Student: The target is an ABC transporter ATP-binding protein: MIQTLKTDGGVKMGEMLKVKNLHVSVEGRKVLEDINFSMDYGEIAVLFGPNGAGKTTFIMTLMGFPKYKIEKGKIIFKGVDVTHMDVSERAKLGMGISFQRPPVVRGVSLKKLLNIVGNGIKEEEILQYAEKLNLISHLDRDVNDGFSGGEVKRAELLQLLMQKPELVFIDEPESGVDLENIVLIGEITNQLLGRGQRIKDPKKSAIIITHTGYILDYINADKGYILLNGKLQCRGNPRDILSEIKKNGYRRCFTCQ

The starting nanobody, numbered sequentially, is: QVQLVESGGGLVQAGGSLRLSCAASGRTFSINIMGWFRQAPGKERESVAAIDVRDGDTHYADSVKGRFTISRDNSKNTVYLQMNSLKPEDTAVYYCAAIIIFPYIAGYVDRYWGQGTQVTVSS

Here is the predicted structure of the unmutated complex.
Amino acid sequence: MIQTLKTDGGVKMGEMLKVKNLHVSVEGRKVLEDINFSMDYGEIAVLFGPNGAGKTTFIMTLMGFPKYKIEKGKIIFKGVDVTHMDVSERAKLGMGISFQRPPVVRGVSLKKLLNIVGNGIKEEEILQYAEKLNLISHLDRDVNDGFSGGEVKRAELLQLLMQKPELVFIDEPESGVDLENIVLIGEITNQLLGRGQRIKDPKKSAIIITHTGYILDYINADKGYILLNGKLQCRGNPRDILSEIKKNGYRRCFTCQ
Amino acid sequence: QVQLVESGGGLVQAGGSLRLSCAASGRTFSINIMGWFRQAPGKERESVAAIDVRDGDTHYADSVKGRFTISRDNSKNTVYLQMNSLKPEDTAVYYCAAIIIFPYIAGYVDRYWGQGTQVTVSS
């Protein structure tokens, strides 16, 4: 199908996310400077960079968490300026997130949370997904209380499967996960993103943070970026960028083109 | 923007009963779960009982199952904790909690607390 280009003051069809001149501070410290980023519907982007470069700050800012103060710039999502929207408003438009270290939620069972986020999903469906993710024994426990790193990651995926976001921010999905579970996490993440389909599910979009790149053996990403010193740099094929980082480190990224 | 007021605490002999109540006011339409936590001296605050305010589904800590019953009156935005067969181990400050769940993010909730009410069970 040929998509007609719609011009209405600078918004282009096919562009899901546009970030313009974004400056972000956290607790008074400047972390991101002049970030310009865009992605199309159905695109998977990978974000590389050293620890402390601002990768988590970037996705948390896009999700709308108030700790991450936008000093300048704009965020346009699905043609809507979401820059000043809160987390709930952005989520209603189709944003979702998987945390690196999600919190324990005492007083709320995993099953109850899934029922609420799934908007009254039948218990049978919850059980089917939980069985697939080896989480049946966790359904009556408080969310993340005493869960291993792998169990926390699988519980997050289960919640996202209920929400069905259009754009998902995923922070180091392979972190804290043993080798036995990384294959399962990759398979379920692909299902979440419309890549494991036997049905005509639309392809979803994601920004994935990875330090090691191990998740790239399981998820086929379209573009890679390097975040360095609070600025978005080098863009290209994710595996080529990862190879260049392994050979030459981060400081030579622009010569790889 | 949610305020919680507890009442009904006090001193009771082992084997006795108390009924706690918690009235919510303010922007109560967003509340998903109301419940009770308790904290004994030198211990961490623990969940006791919770109720989903929309469908009435309940959850209890193992230590209170069969003895405590949580219920609600949605017309008054009030939950109750009926505590029967009380034991000295139940001695604690009991806190009402209101929980607003954000469905897009695992574990992201807003939580509001009451001031707490003392329950003391003598032997």

Tutor: All structures and binding effects here are predictions and may be mistaken.

Student: What about isoleucine 101 to leucine and glycine 107 to tyrosine in the binder's CDR3? Ile101 contacts target Leu113 and Ile116, while Gly107 only grazes target Pro103, Val105, Leu113 and Gln159.

Tutor: Predicted binding is stronger, making this the parent. Leu101 meets target Val108 and Ile116. Tyr107 packs against target Phe99, Pro102, Pro103 and Val105 and hydrogen-bonds to Glu156. It plausibly fills space glycine leaves empty, though neither substitution is isolated.

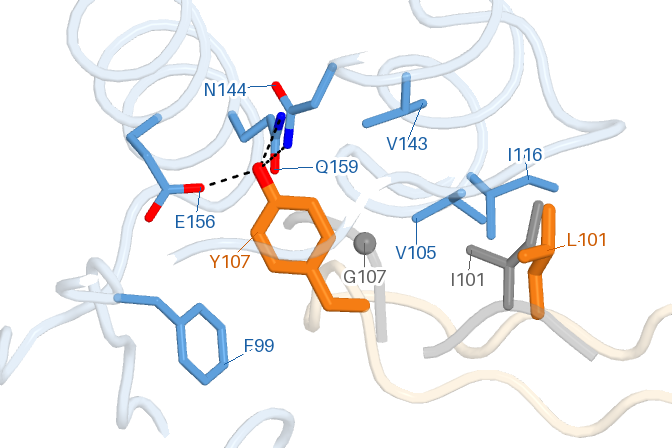
Binder Leu101 and Tyr107 near target Phe99, Ile116 and Glu156, with old side chains gray, new ones orange and target residues blue. In every panel, a dashed line is a polar contact in that particular model; the text counts only contacts that most of the models share.

Student: And tyrosine 104 to asparagine with tyrosine 107 to asparagine? Tyr104, also in CDR3, lies against target Ala91 and Lys92 and hydrogen-bonds to Asn119.

Tutor: Predicted binding is reduced. Asn104 keeps only a backbone bond to target Val117. Asn107 gains hydrogen bonds, including to target Gln159, but loses both prolines and Val105. Polar contacts apparently cannot replace the rings' packing.

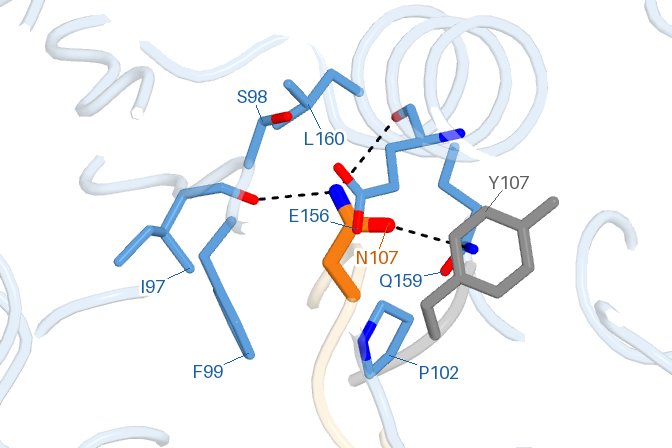
Asn107 near target Ile97, Glu156 and Gln159, with the old binder overlaid on the new pose.

Student: What of CDR3 tyrosine 108 to methionine and arginine 111 to tryptophan? Tyr108 touches target Val87 and Ser88, and Arg111 hydrogen-bonds to the target's Arg106 backbone.

Tutor: The pair is predicted to be strongly deleterious. No reliable bound arrangement emerges, so the cause is unclear.

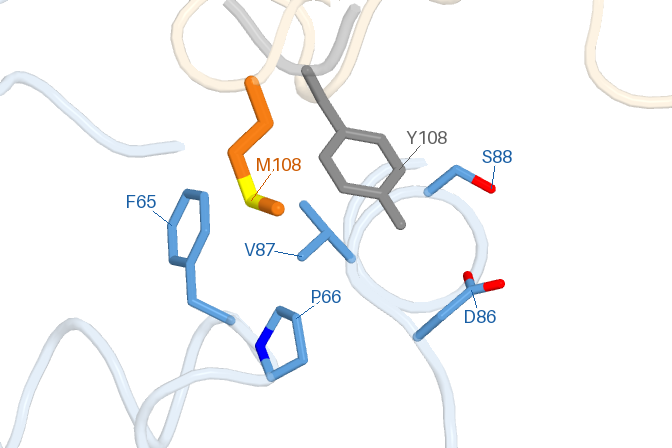
Tyrosine 108 to methionine, near target Val87 and Ser88.

Student: How about proline 103 to arginine with tyrosine 107 to histidine? The binder's Pro103 rests on target Asn119, and Tyr107 spans the target's Phe99 patch.

Tutor: This design is expected to be a weaker binder. Arg103 hydrogen-bonds to target Asn119, while binder Tyr104 loses that bond. His107 bonds to target Glu156 and Gln159 but misses Pro102 and Val105. The smaller ring or a loosened loop could be responsible.

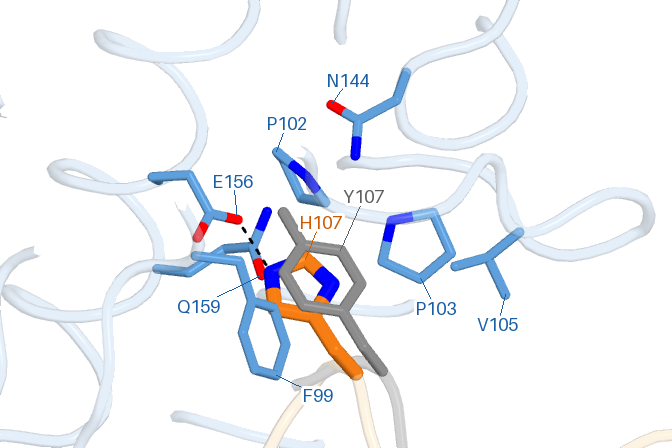
Tyrosine 107 to histidine, near target Phe99, Glu156 and Gln159.

Student: Suppose aspartate 57 to glutamate in CDR2 accompanies tyrosine 107 to valine? Asp57 just brushes target Lys112, while Tyr107 reaches Glu156.

Tutor: Predicted binding is much weaker, with no dependable placement on the target. Valine may be too short and nonpolar to replace tyrosine, but Glu57 could contribute.

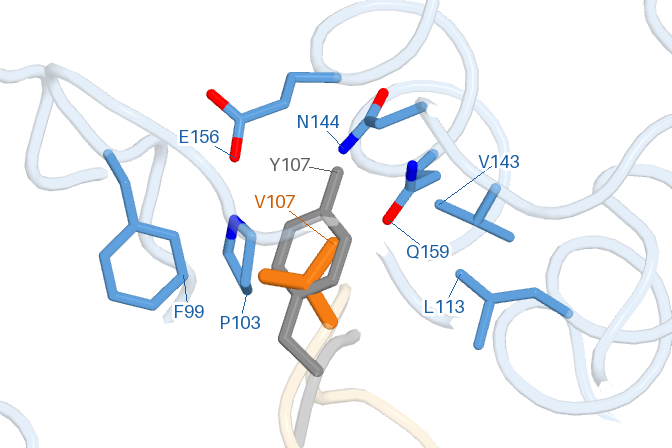
Tyrosine 107 to valine, near target Phe99 and Glu156.

Student: And leucine 101 to alanine with phenylalanine 102 to methionine? Leu101 contacts target Val108 and Ile116, and Phe102 touches target Ser88.

Tutor: Together they are predicted to be very harmful, leaving the binding position uncertain. Alanine probably covers too little of that hydrophobic surface, although methionine's share is unknown.

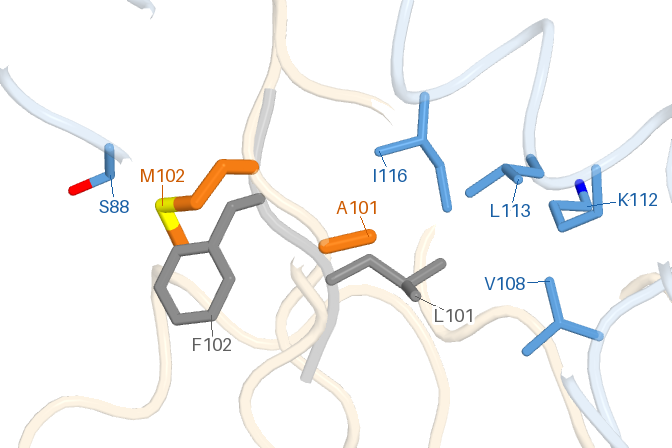
Ala101 and Met102, near target Ser88, Val108 and Ile116.

Student: What about phenylalanine 102 to tyrosine, at that Ser88 contact, with tyrosine 107 to histidine in the target's Phe99 patch?

Tutor: Predicted binding is weaker. Tyr102 still touches target Ser88. His107 retains the bond to target Glu156 but again loses Pro102 and Val105, suggesting that the bond needs tyrosine's broader packing too.

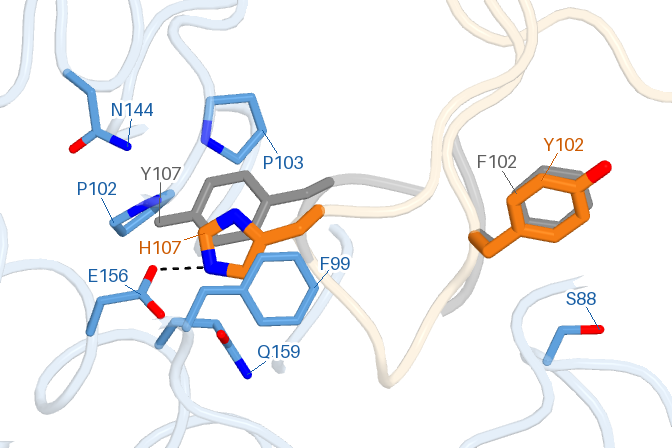
Tyr102 and His107, near target Ser88, Phe99 and Glu156.

Student: In CDR2, what of aspartate 55 to tyrosine and aspartate 57 to tryptophan? Asp55 forms a salt bridge with target Lys112, which Asp57 hardly reaches.

Tutor: Predicted binding is improved, and this becomes the parent. Tyr55 gives up the bridge and makes only glancing contact, but Trp57 lies against target Lys111, Lys112, Asn115 and Glu123. Its broad ring probably covers their aliphatic portions, and binder Asp52 still pairs with target Lys112.

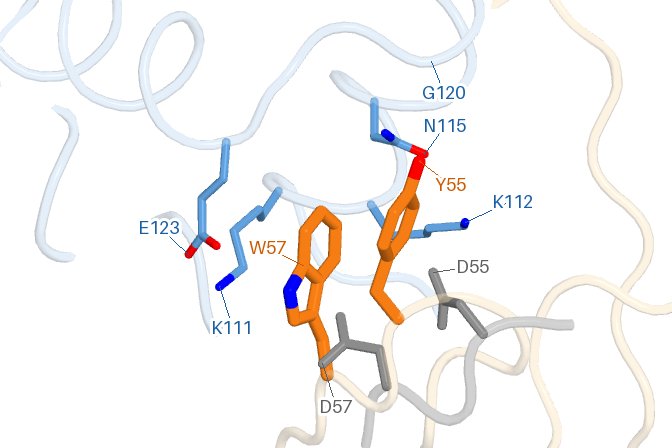
Tyr55 and Trp57, near target Lys111, Lys112, Asn115 and Glu123.

Student: And phenylalanine 29 to serine with arginine 111 to tyrosine? Phe29, in CDR1, has no lasting target contact, and Arg111 bonds to the target's Arg106 backbone.

Tutor: The pair is predicted to be beneficial and is carried forward. Ser29 also stays clear of the target, and Tyr111 bonds to the same backbone, so the contacts do not explain the gain.

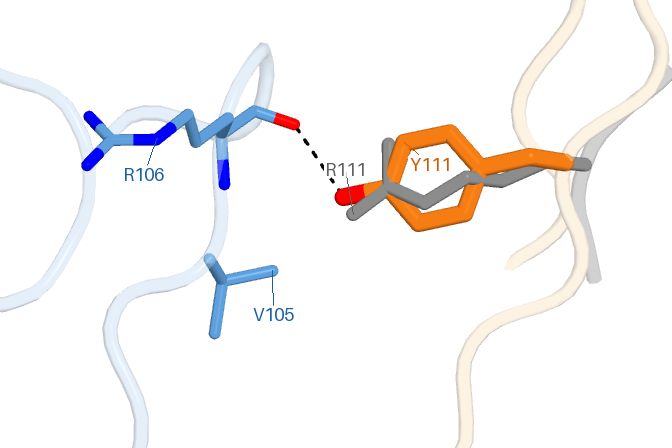
Arginine 111 to tyrosine, near target Val105 and Arg106.

Student: What about tyrosine 104 to phenylalanine with tyrosine 111 to leucine? Their side chains hydrogen-bond to target Asn119 and the target's Arg106 backbone, respectively.

Tutor: Predicted binding is sharply reduced, and no convincing complex forms. Neither new side chain can hydrogen-bond, so either loss might matter.

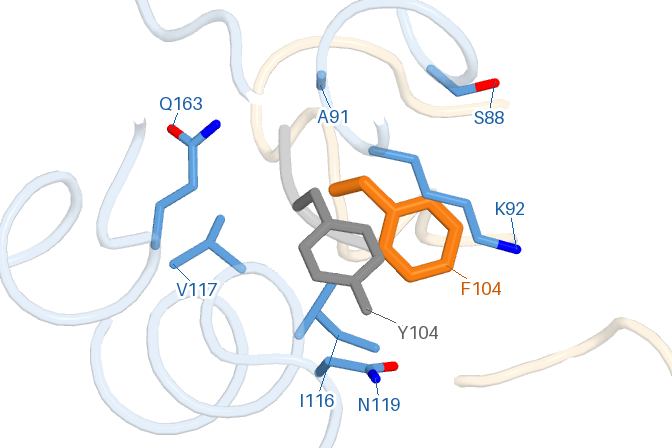
Phe104 near target Ala91, Lys92 and Asn119, with the variant overlaid on the parent's pose.

Student: How about leucine 101 to alanine with tyrosine 104 to tryptophan? Leu101 now touches target Val108, Lys112 and Ile116. Besides its side-chain contacts, Tyr104 makes backbone bonds to target Ile116 and Gln163.

Tutor: This design is expected to be a far weaker binder. Ala101 reaches only target Ile116. Trp104 keeps the packing but none of the hydrogen bonds. Both losses could loosen CDR3.

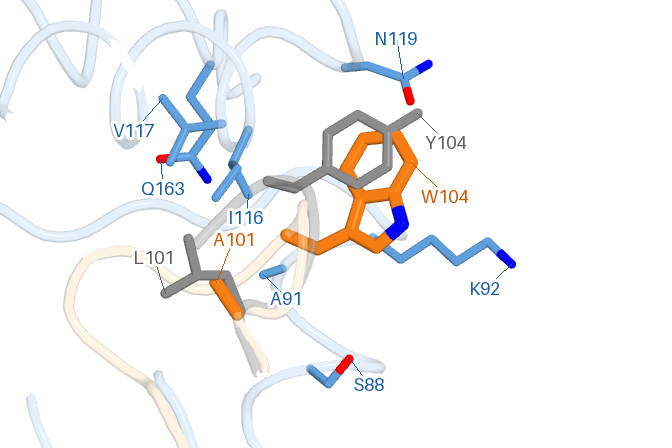
Ala101 and Trp104, near target Ala91, Ile116 and Asn119.

Student: And tyrosine 104 to histidine with tyrosine 107 to isoleucine, where the parent bonds to target Asn119 and Glu156?

Tutor: Predicted binding is greatly reduced. His104 stays against target Ala91 and Lys92, and Ile107 meets target Phe65, Phe99 and Pro103. Both of those bonds disappear, along with some packing, which likely contributes.

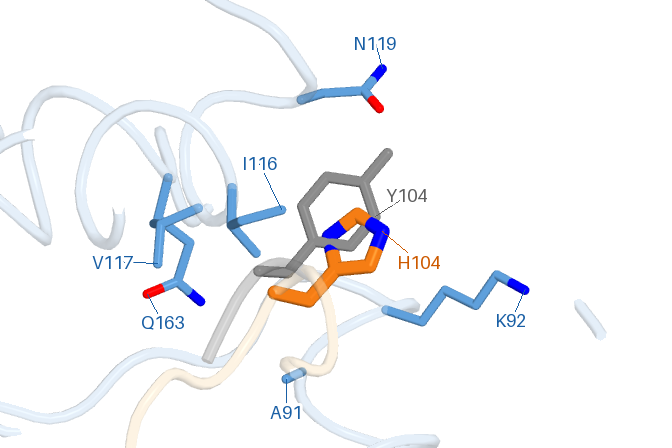
Tyrosine 104 to histidine, near target Ala91, Lys92 and Asn119.

Student: What of alanine 106 to phenylalanine with tyrosine 107 to phenylalanine? Ala106 touches target Leu113, and Tyr107 packs beside target Phe99 while bonding to Glu156.

Tutor: This combination is predicted to be highly deleterious. Phe106 adds target Pro103 and Gln159, while Phe107 keeps Phe99 and the prolines but loses Val105 and Glu156. The missing hydroxyl may matter, as may crowding from Phe106.

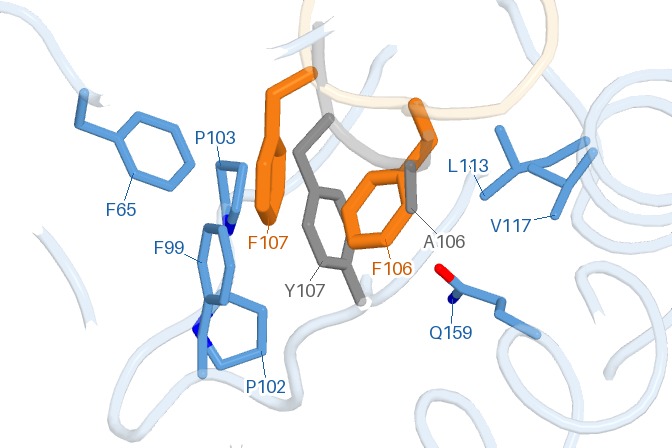
Phe106 and Phe107, near target Phe99, Pro103, Leu113 and Gln159.

Student: And tyrosine 55 to leucine with tyrosine 108 to histidine? Tyr55 skims target Lys112, Asn115 and Gly120, and Tyr108 rests on target Val87.

Tutor: Predicted binding is essentially unchanged, so the parent stays. Leu55 remains peripheral, and His108 trades its packing for a hydrogen bond to target Ser88. Both positions seem to allow some variation.

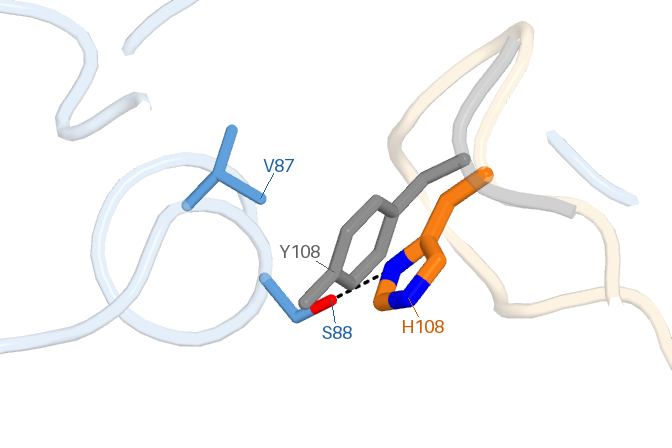
Tyrosine 108 to histidine, near target Val87 and Ser88.

Student: Which design is best overall?

Tutor: The one carrying Ser29, Tyr55, Trp57, Leu101, Tyr107 and Tyr111. Its predicted binding is much stronger than the starting nanobody's, with a confidently modelled interface: QVQLVESGGGLVQAGGSLRLSCAASGRTSSINIMGWFRQAPGKERESVAAIDVRYGWTHYADSVKGRFTISRDNSKNTVYLQMNSLKPEDTAVYYCAAIILFPYIAYYVDYYWGQGTQVTVSS

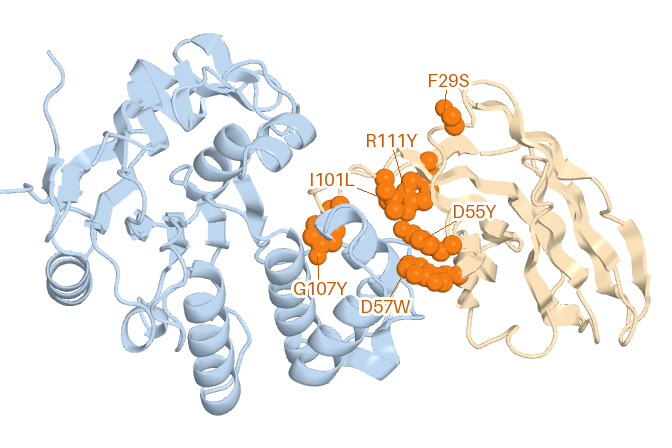
The final complex, with the target pale blue, the binder pale orange and side chains differing from the start as orange spheres.

Student: What does this target want from a binder?

Tutor: The predictions favor tyrosines at binder positions 104 and 107, each combining packing with a hydrogen bond: Tyr104 on target Ala91, Lys92 and Asn119, and Tyr107 on target Phe99, Pro102, Pro103, Val105 and Glu156. They also favor a hydrophobic residue of leucine's size at 101 against target Val108 and Ile116, a large aromatic at 57 beside target Lys111 and Lys112, and a hydrogen-bond donor such as tyrosine at 111. Binder Asp52 supplies the salt bridge to target Lys112.

They argue against replacing Tyr104 or Tyr107, shrinking Leu101 to alanine, or putting leucine or tryptophan at 111. Because the substitutions all come in pairs, each single-position preference remains an inference.